User: The target is the GIY-YIG domain-containing protein from Vibrio mangrovi.

Target sequence: MEMNKFDFMVNGAEISSPSPAIYCLVSMNPRCIYIGQTNSKLGVLGRFSQHLSETSSNTFKQRIRTLFNYDEYTYDSIHGTYFSLPNRECFTSSASDYREAIEGLVQSELISIAAQKKFIVVSRVSKNRLCEQSEIKTLSQAVVEKFGKFLRCF

Starting binder: MTESEKKAREILKKLGFTDEDVELFFKVYEIYKGGMKNPEKDLKKVRKILRKLPLSKRVVTMQVVDILQAGGDNVIEALEDLVEKVKKNQ

A model of the two together, with the target as the first chain:
């Protein structure tokens, strides 16, 4: 058995701290994108770990297996980024409705942007009435801009 | 069949789903509606059904399932938005 080794770097303390965020995971094979929201105690890094694990919260893997008909999904290249939301009660609330409104708008707007790079958005597509608020629209546009720039790297 | 489910059938037809494709969609939806009480076994059933569809229809199927599962008073609007987004990319 050959031992693999790898290095990684963490920039920004927020990735492992509880803070509200919208995040993006990118698989290169198959080419797909998962958009989500979190205010987990373990931060975005903890949520990424859950997605890549074999626990029932690994929705990213589940969607890849379901859509691409894999019995097992073994990733060789996964990229991630995130956007920290303001640390205010509406964004940190356990109800998650403000985070979900942003998540839904971002998912919807990224479908066509991702398709231009041949990525399929595999995460949930949903919408709630909070998406009509101007602050939600403004934050969603900023997230789409950041994730769109990220996707251009691939 | 609820009004949301009738709307889902309508939009799937607008997106080129045949009657057989719609039947496959509802088989998948019923597994999720049933609560996924045995996720490993239930997801295998979902994969068996979805493999009968081309990838583009599998993606749409799961998007519609997600919208119906979320529920709420926005379901009809969300389904209409999905039709617009999917057709824009065709």
């Amino acid at each position: 058995m050959e031992m693999n080794k790898f290095d990684f770097m963490v920039n920004g303390a927020e990735i492992s701290s509880p803070s509200p965020a919208i995040y993006c995971l990118v698989s290169m094979n198959p080419r797909c994108i998962y958009i989500g929201q979190t205010n987990s105690k373990l931060g975005v890094l903890g949520r990424f770990s859950q997605h890549l694990s074999e626990t029932s919260s690994n929705t990213f893997k589940q969607r890849i297996r379901t859509l691409f008909n894999y019995d097992e999904y073994t990733y060789d290249s996964i990229h991630g980024t995130y956007f920290s939301l303001p640390n205010r009660e509406c964004f940190t609330s356990s109800a998650s409705d403000y985070r979900e409104a942003i998540e839904g708008l971002v998912q919807s707007e990224l479908i066509s942007i991702a398709a231009q790079k041949k990525f399929i958005v595999v995460s949930r597509v949903s919408k709630n009435r909070l998406c009509e608020q101007s602050e939600i629209k403004t934050l969603s546009q900023a997230v789409v801009e950041k994730f769109g720039k990220f996707l251009r790297c691939f | 069949m609820t009004e949301s489910e009738k709307k889902a059938r309508e939009i799937l037809k607008k997106l080129g789903f045949t009657d057989e494709d719609v039947e496959l969609f509802f088989k998948v939806y019923e597994i999720y509606k049933g609560g996924m009480k045995n996720p490993e076994k239930d997801l295998k059933k979902v994969r068996k059904i979805l493999r009968k569809l081309p990838l583009s229809k599998r993606v749409v199927t799961m998007q519609v399932v997600d919208i119906l599962q979320a529920g709420g008073d926005n379901v009809i609007e969300a389904l209409e938005d999905l039709v617009e987004k999917v057709k824009k990319n065709q």

Every structure and binding outcome here is computed rather than measured.

True or false: changing the binder's D to E at position 66 boosts affinity.

Reply: False; predicted affinity falls sharply. In the binder's fourth helix, D66 forms a salt bridge with target R63 and rests against R124. With E66, the binder cannot be placed reliably on the target. Glutamate keeps the charge but adds a carbon, so reach may matter here. The starting design stays.

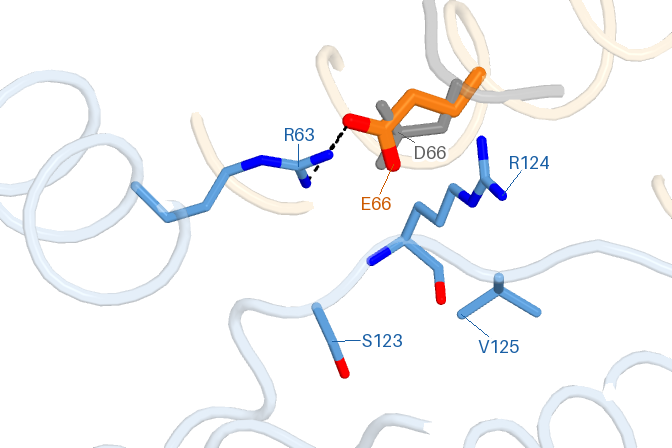
D to E at position 66, with the old side chain gray, the new one orange, and target R63, S123, R124 and V125 blue. The close-ups each come from a single predicted structure, whose polar contacts are dashed; a bond that most other predictions lack is treated as absent in the text.

User: Is L to F at position 50 bad news for binding?

Reply: No, it's good news for predicted binding, and the edit is kept. Both side chains reach from the third helix to target T66, though the ring may cover it better. Binder R47 also gains contact with target N69, and binder L55 with target L67.

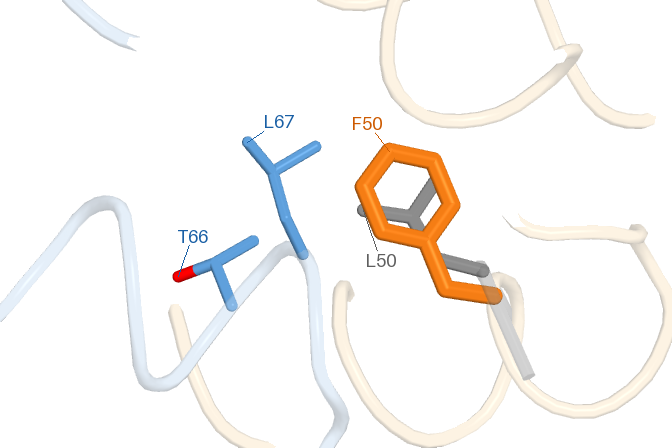
L to F at position 50, beside target T66 and L67.

User: Does M to L at position 62 improve on the best design so far, or is it a liability?

Reply: It improves modelled binding and carries forward. In the fourth helix, methionine touches target L67, while leucine touches both L67 and R63. Its branched, less flexible side chain probably fits this patch more snugly.

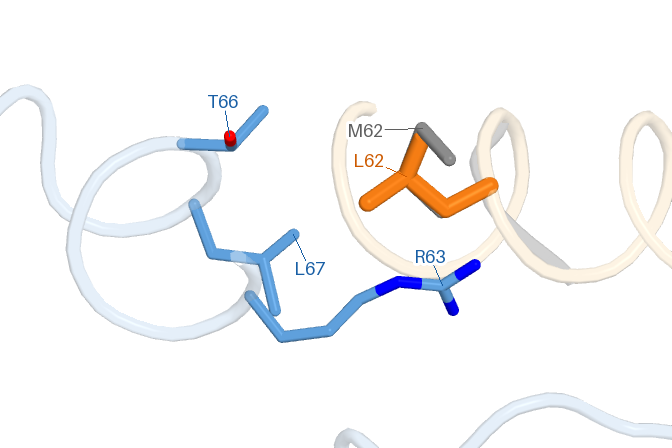
M to L at position 62, near target R63, T66 and L67.

User: True or false: F to D at position 50 raises affinity.

Reply: False; computed affinity drops steeply, so F50 stays. Aspartate only grazes target T66, and binder V46 loses its contact there too. A short, charged side chain seems a poor substitute for the ring's broad nonpolar surface.

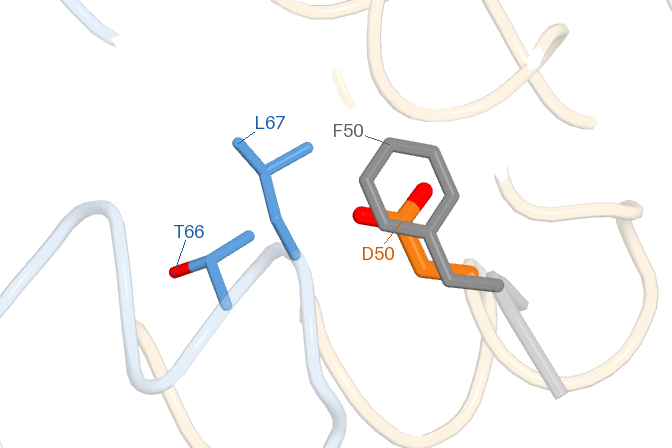
F to D at position 50, beside target T66 and L67.

User: Is R to L at position 51 bad news?

Reply: It's predicted to be neither good nor bad, and R51 remains. Either residue lies against target N69 from the third helix, suggesting that this contact needs no positive charge.

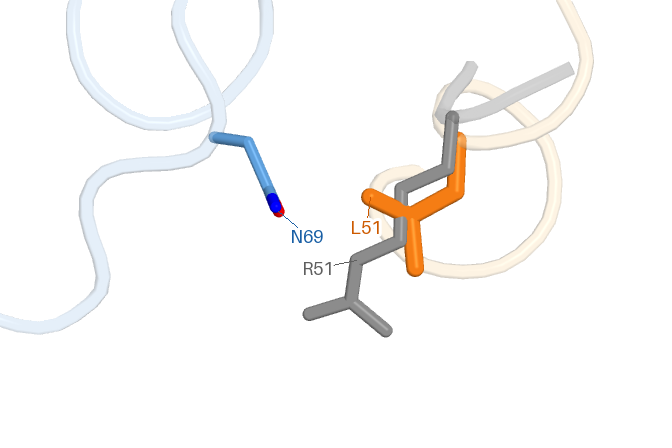
R to L at position 51, beside target N69.

User: Does L to Q at position 43 help binding, or is it a liability?

Reply: Neither; the step is neutral in the predictions, and L43 stays. This third-helix leucine sits against target Q62, which glutamine scarcely reaches, and binder V46 loses contact with target T66. Neither contact appears decisive.

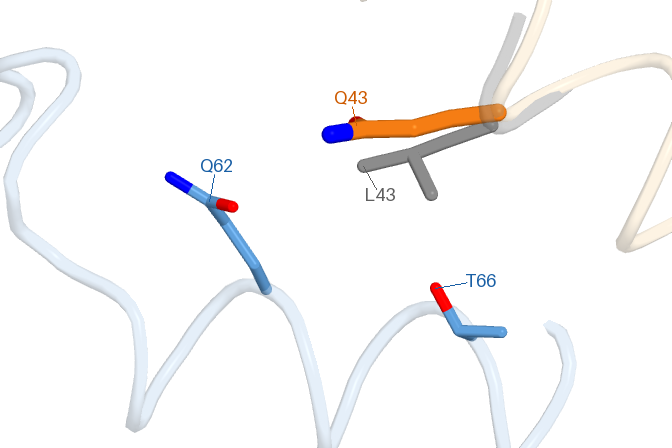
L to Q at position 43, near target Q62 and T66.

User: True or false: R to L at position 47 boosts affinity.

Reply: False; expected affinity goes down, so the edit is dropped. From the third helix, R47 touches target T66 and N69 and forms a salt bridge with D71. Leucine keeps the first two contacts but loses the bridge. That may contribute, although contacts also shift elsewhere, including a lost salt bridge between binder K85 and target E109.

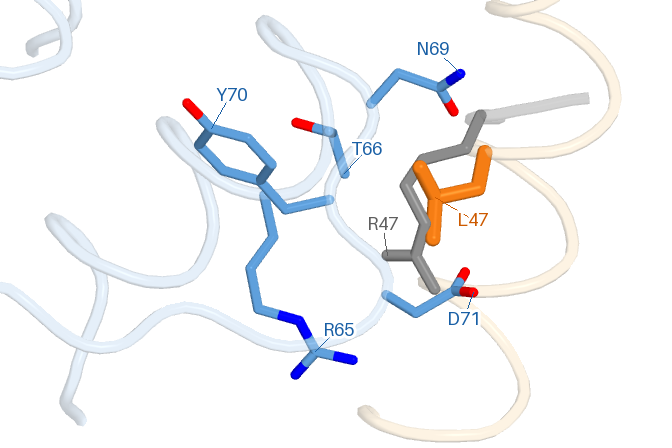
R to L at position 47, near target T66, N69 and D71.

User: Is F to W at position 50 bad news for the binder?

Reply: Yes, very bad news for predicted binding, and F50 is retained. Tryptophan still touches target T66, adds contact with L67, and hydrogen-bonds to N69 and the T66 backbone. However, binder R58 and V59 no longer nestle against target L67, and binder R51 loses target N69. The larger ring may crowd out its neighbours.

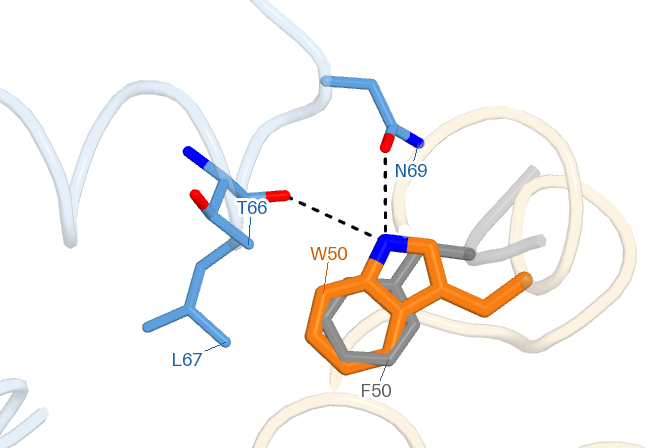
F to W at position 50, near target T66, L67 and N69.

User: Does R to I at position 58 improve binding, or is it a liability?

Reply: It's a severe predicted liability and is discarded. R58, in the fourth helix, leans on target L67 and hydrogen-bonds to its backbone. Isoleucine's side chain cannot make that bond, a plausible cause, but the variant has no dependable bound arrangement from which to read new contacts.

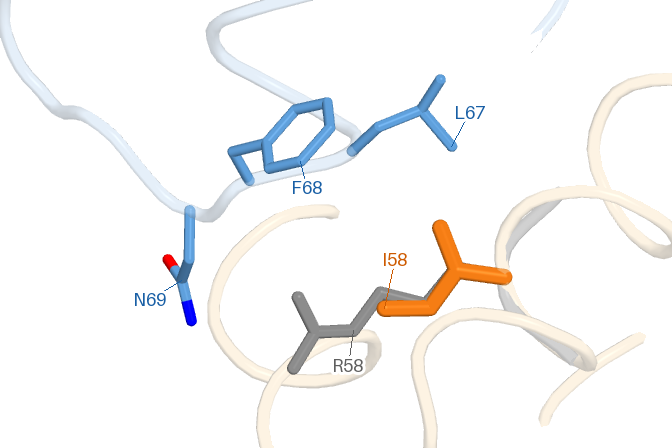
R to I at position 58, with the variant laid onto the earlier design's pose near target L67, F68 and N69.

User: True or false: R to M at position 47 increases affinity.

Reply: False; computed affinity stays about level, and R47 remains. Methionine loses the salt bridge to target D71 but keeps T66 and N69, adding contact with Y70 and a backbone hydrogen bond to N69. These gains may offset the loss, which would explain why this flexible chain fares better than leucine.

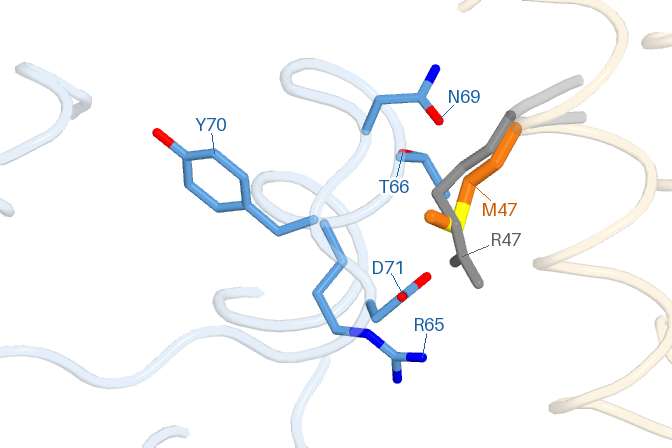
R to M at position 47, near target T66, N69, Y70 and D71.

User: Is F to Y at position 50 bad news?

Reply: Yes, modelled binding weakens, so F50 stays. Tyrosine keeps the contact with target T66 and adds L67, so the contacts alone don't explain the decline. Its hydroxyl may be costly to bury without a hydrogen-bond partner.

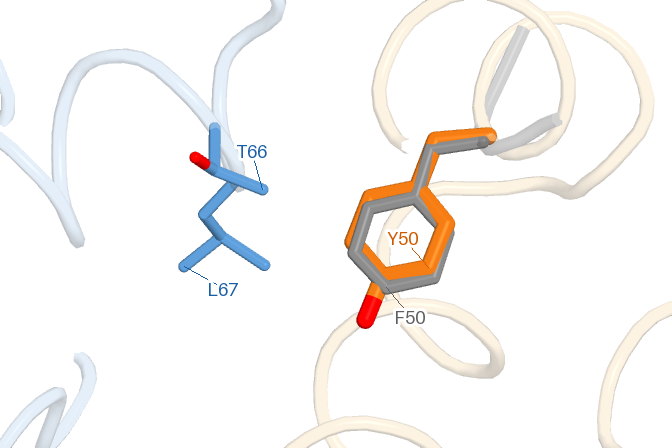
F to Y at position 50, beside target T66 and L67.

User: Is N to Y at position 74 an improvement or a liability?

Reply: It improves predicted binding and joins the best design so far. N74, in a binder loop, only brushes target K127, N128 and R129. Tyrosine settles against all three, plus C131 and E132, and hydrogen-bonds to E132. Its ring apparently fills space that asparagine leaves open, with a polar partner within reach. Binder D81 also gains a hydrogen bond to target S108.

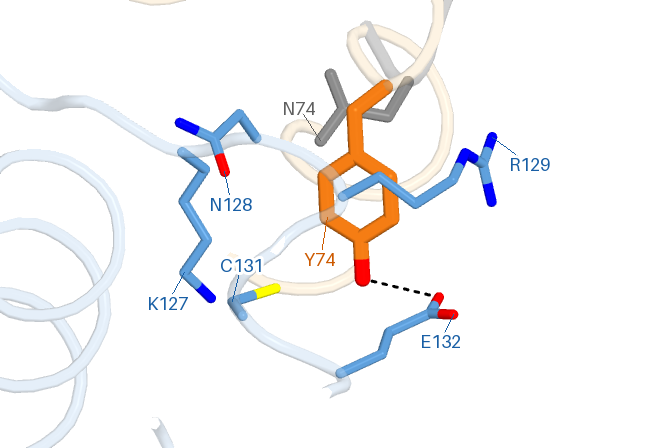
N to Y at position 74, among target K127, N128, R129, C131 and E132.

User: True or false: F to Q at position 50 boosts affinity.

Reply: False; predicted affinity declines, and F50 is kept. Where phenylalanine presses against target T66, glutamine only skims T66 and L67. Since glutamine is uncharged, lost nonpolar coverage seems enough to hurt here.

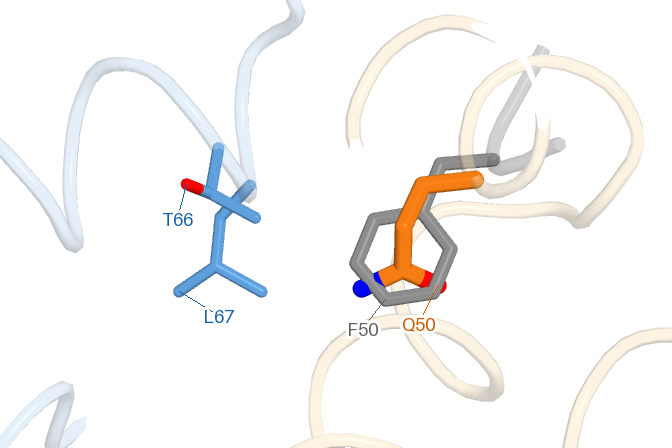
F to Q at position 50, beside target T66 and L67.

User: Is R to Y at position 47 bad news for binding?

Reply: Yes, binding is expected to weaken, so R47 stays. Tyrosine keeps target T66 and N69 and adds Y70, but loses the D71 salt bridge. Binder R51 also loses target N69, and binder D81 its hydrogen bond to target S108. Methionine reaches Y70 without a penalty, so the rigid ring may be harder to accommodate.

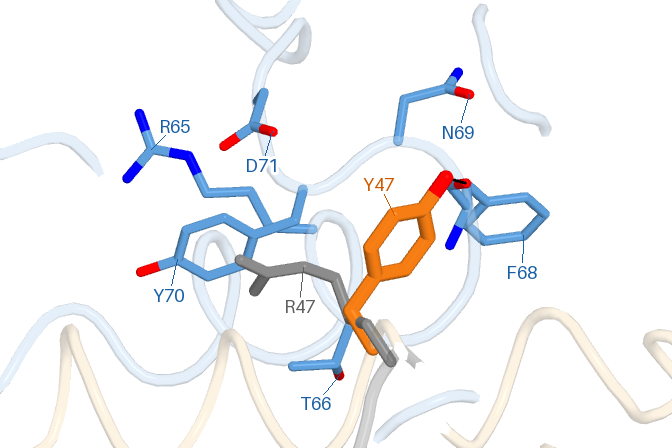
R to Y at position 47, near target T66, N69, Y70 and D71.

User: Does L to E at position 43 improve binding, or is it a liability?

Reply: This step improves computed binding, and the edit is kept. Glutamate trades leucine's contact with target Q62 for a salt bridge with R65. Similarly sized glutamine brings no gain, which points to the charge. Binder R47 also gains contact with target Y70 and comes near target R65, a repulsion that E43 may soften.

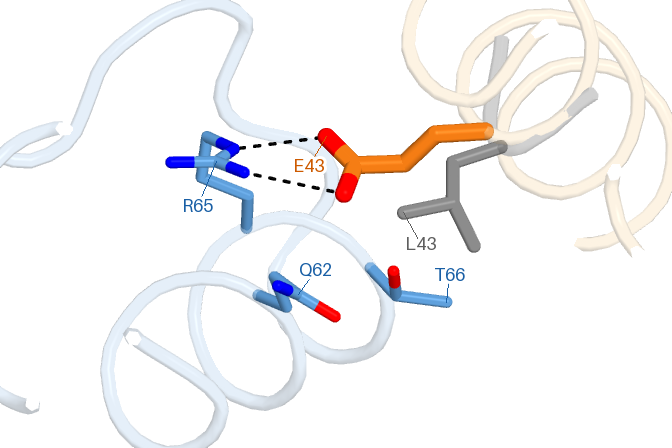
L to E at position 43, near target Q62, R65 and T66.

User: Which design is best overall?

Reply: It carries E43, F50, L62 and Y74, and is predicted to bind far better than the starting design, with a confidently modelled interface.

Final binder: MTESEKKAREILKKLGFTDEDVELFFKVYEIYKGGMKNPEKDEKKVRKIFRKLPLSKRVVTLQVVDILQAGGDYVIEALEDLVEKVKKNQ

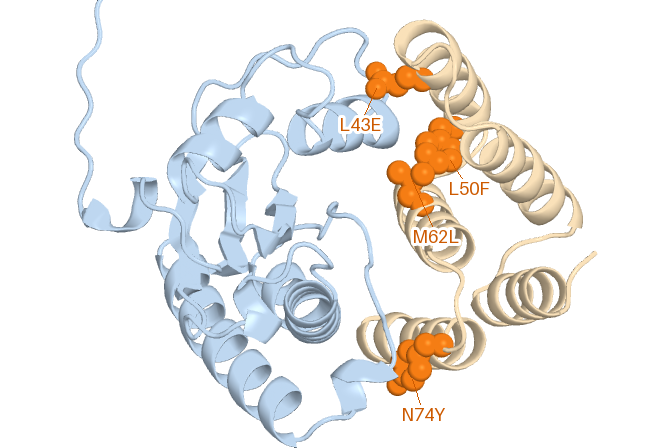
The whole final complex, with the target pale blue, the binder pale orange, and side chains that differ from the start as orange spheres.

User: What does this target want from a binder?

Reply: The predictions favor closely fitted nonpolar side chains over target T66 and L67, namely phenylalanine at binder position 50 and leucine at 62. Around that patch, they favor glutamate at 43 facing target R65, and tyrosine at 74 against the target stretch from K127 to E132.

They also favor keeping binder D66 for its salt bridge to target R63, and binder R58 for its hydrogen bond to the target L67 backbone, though each is compared with only one substitute. Binder position 47 suits a long, flexible chain, arginine or methionine, while 51 accepts arginine or leucine.

For predicted binding, the things to avoid are glutamate at 66, isoleucine at 58, leucine or tyrosine at 47, and either smaller polar residues or rings larger than phenylalanine's at 50, even when those rings add contacts.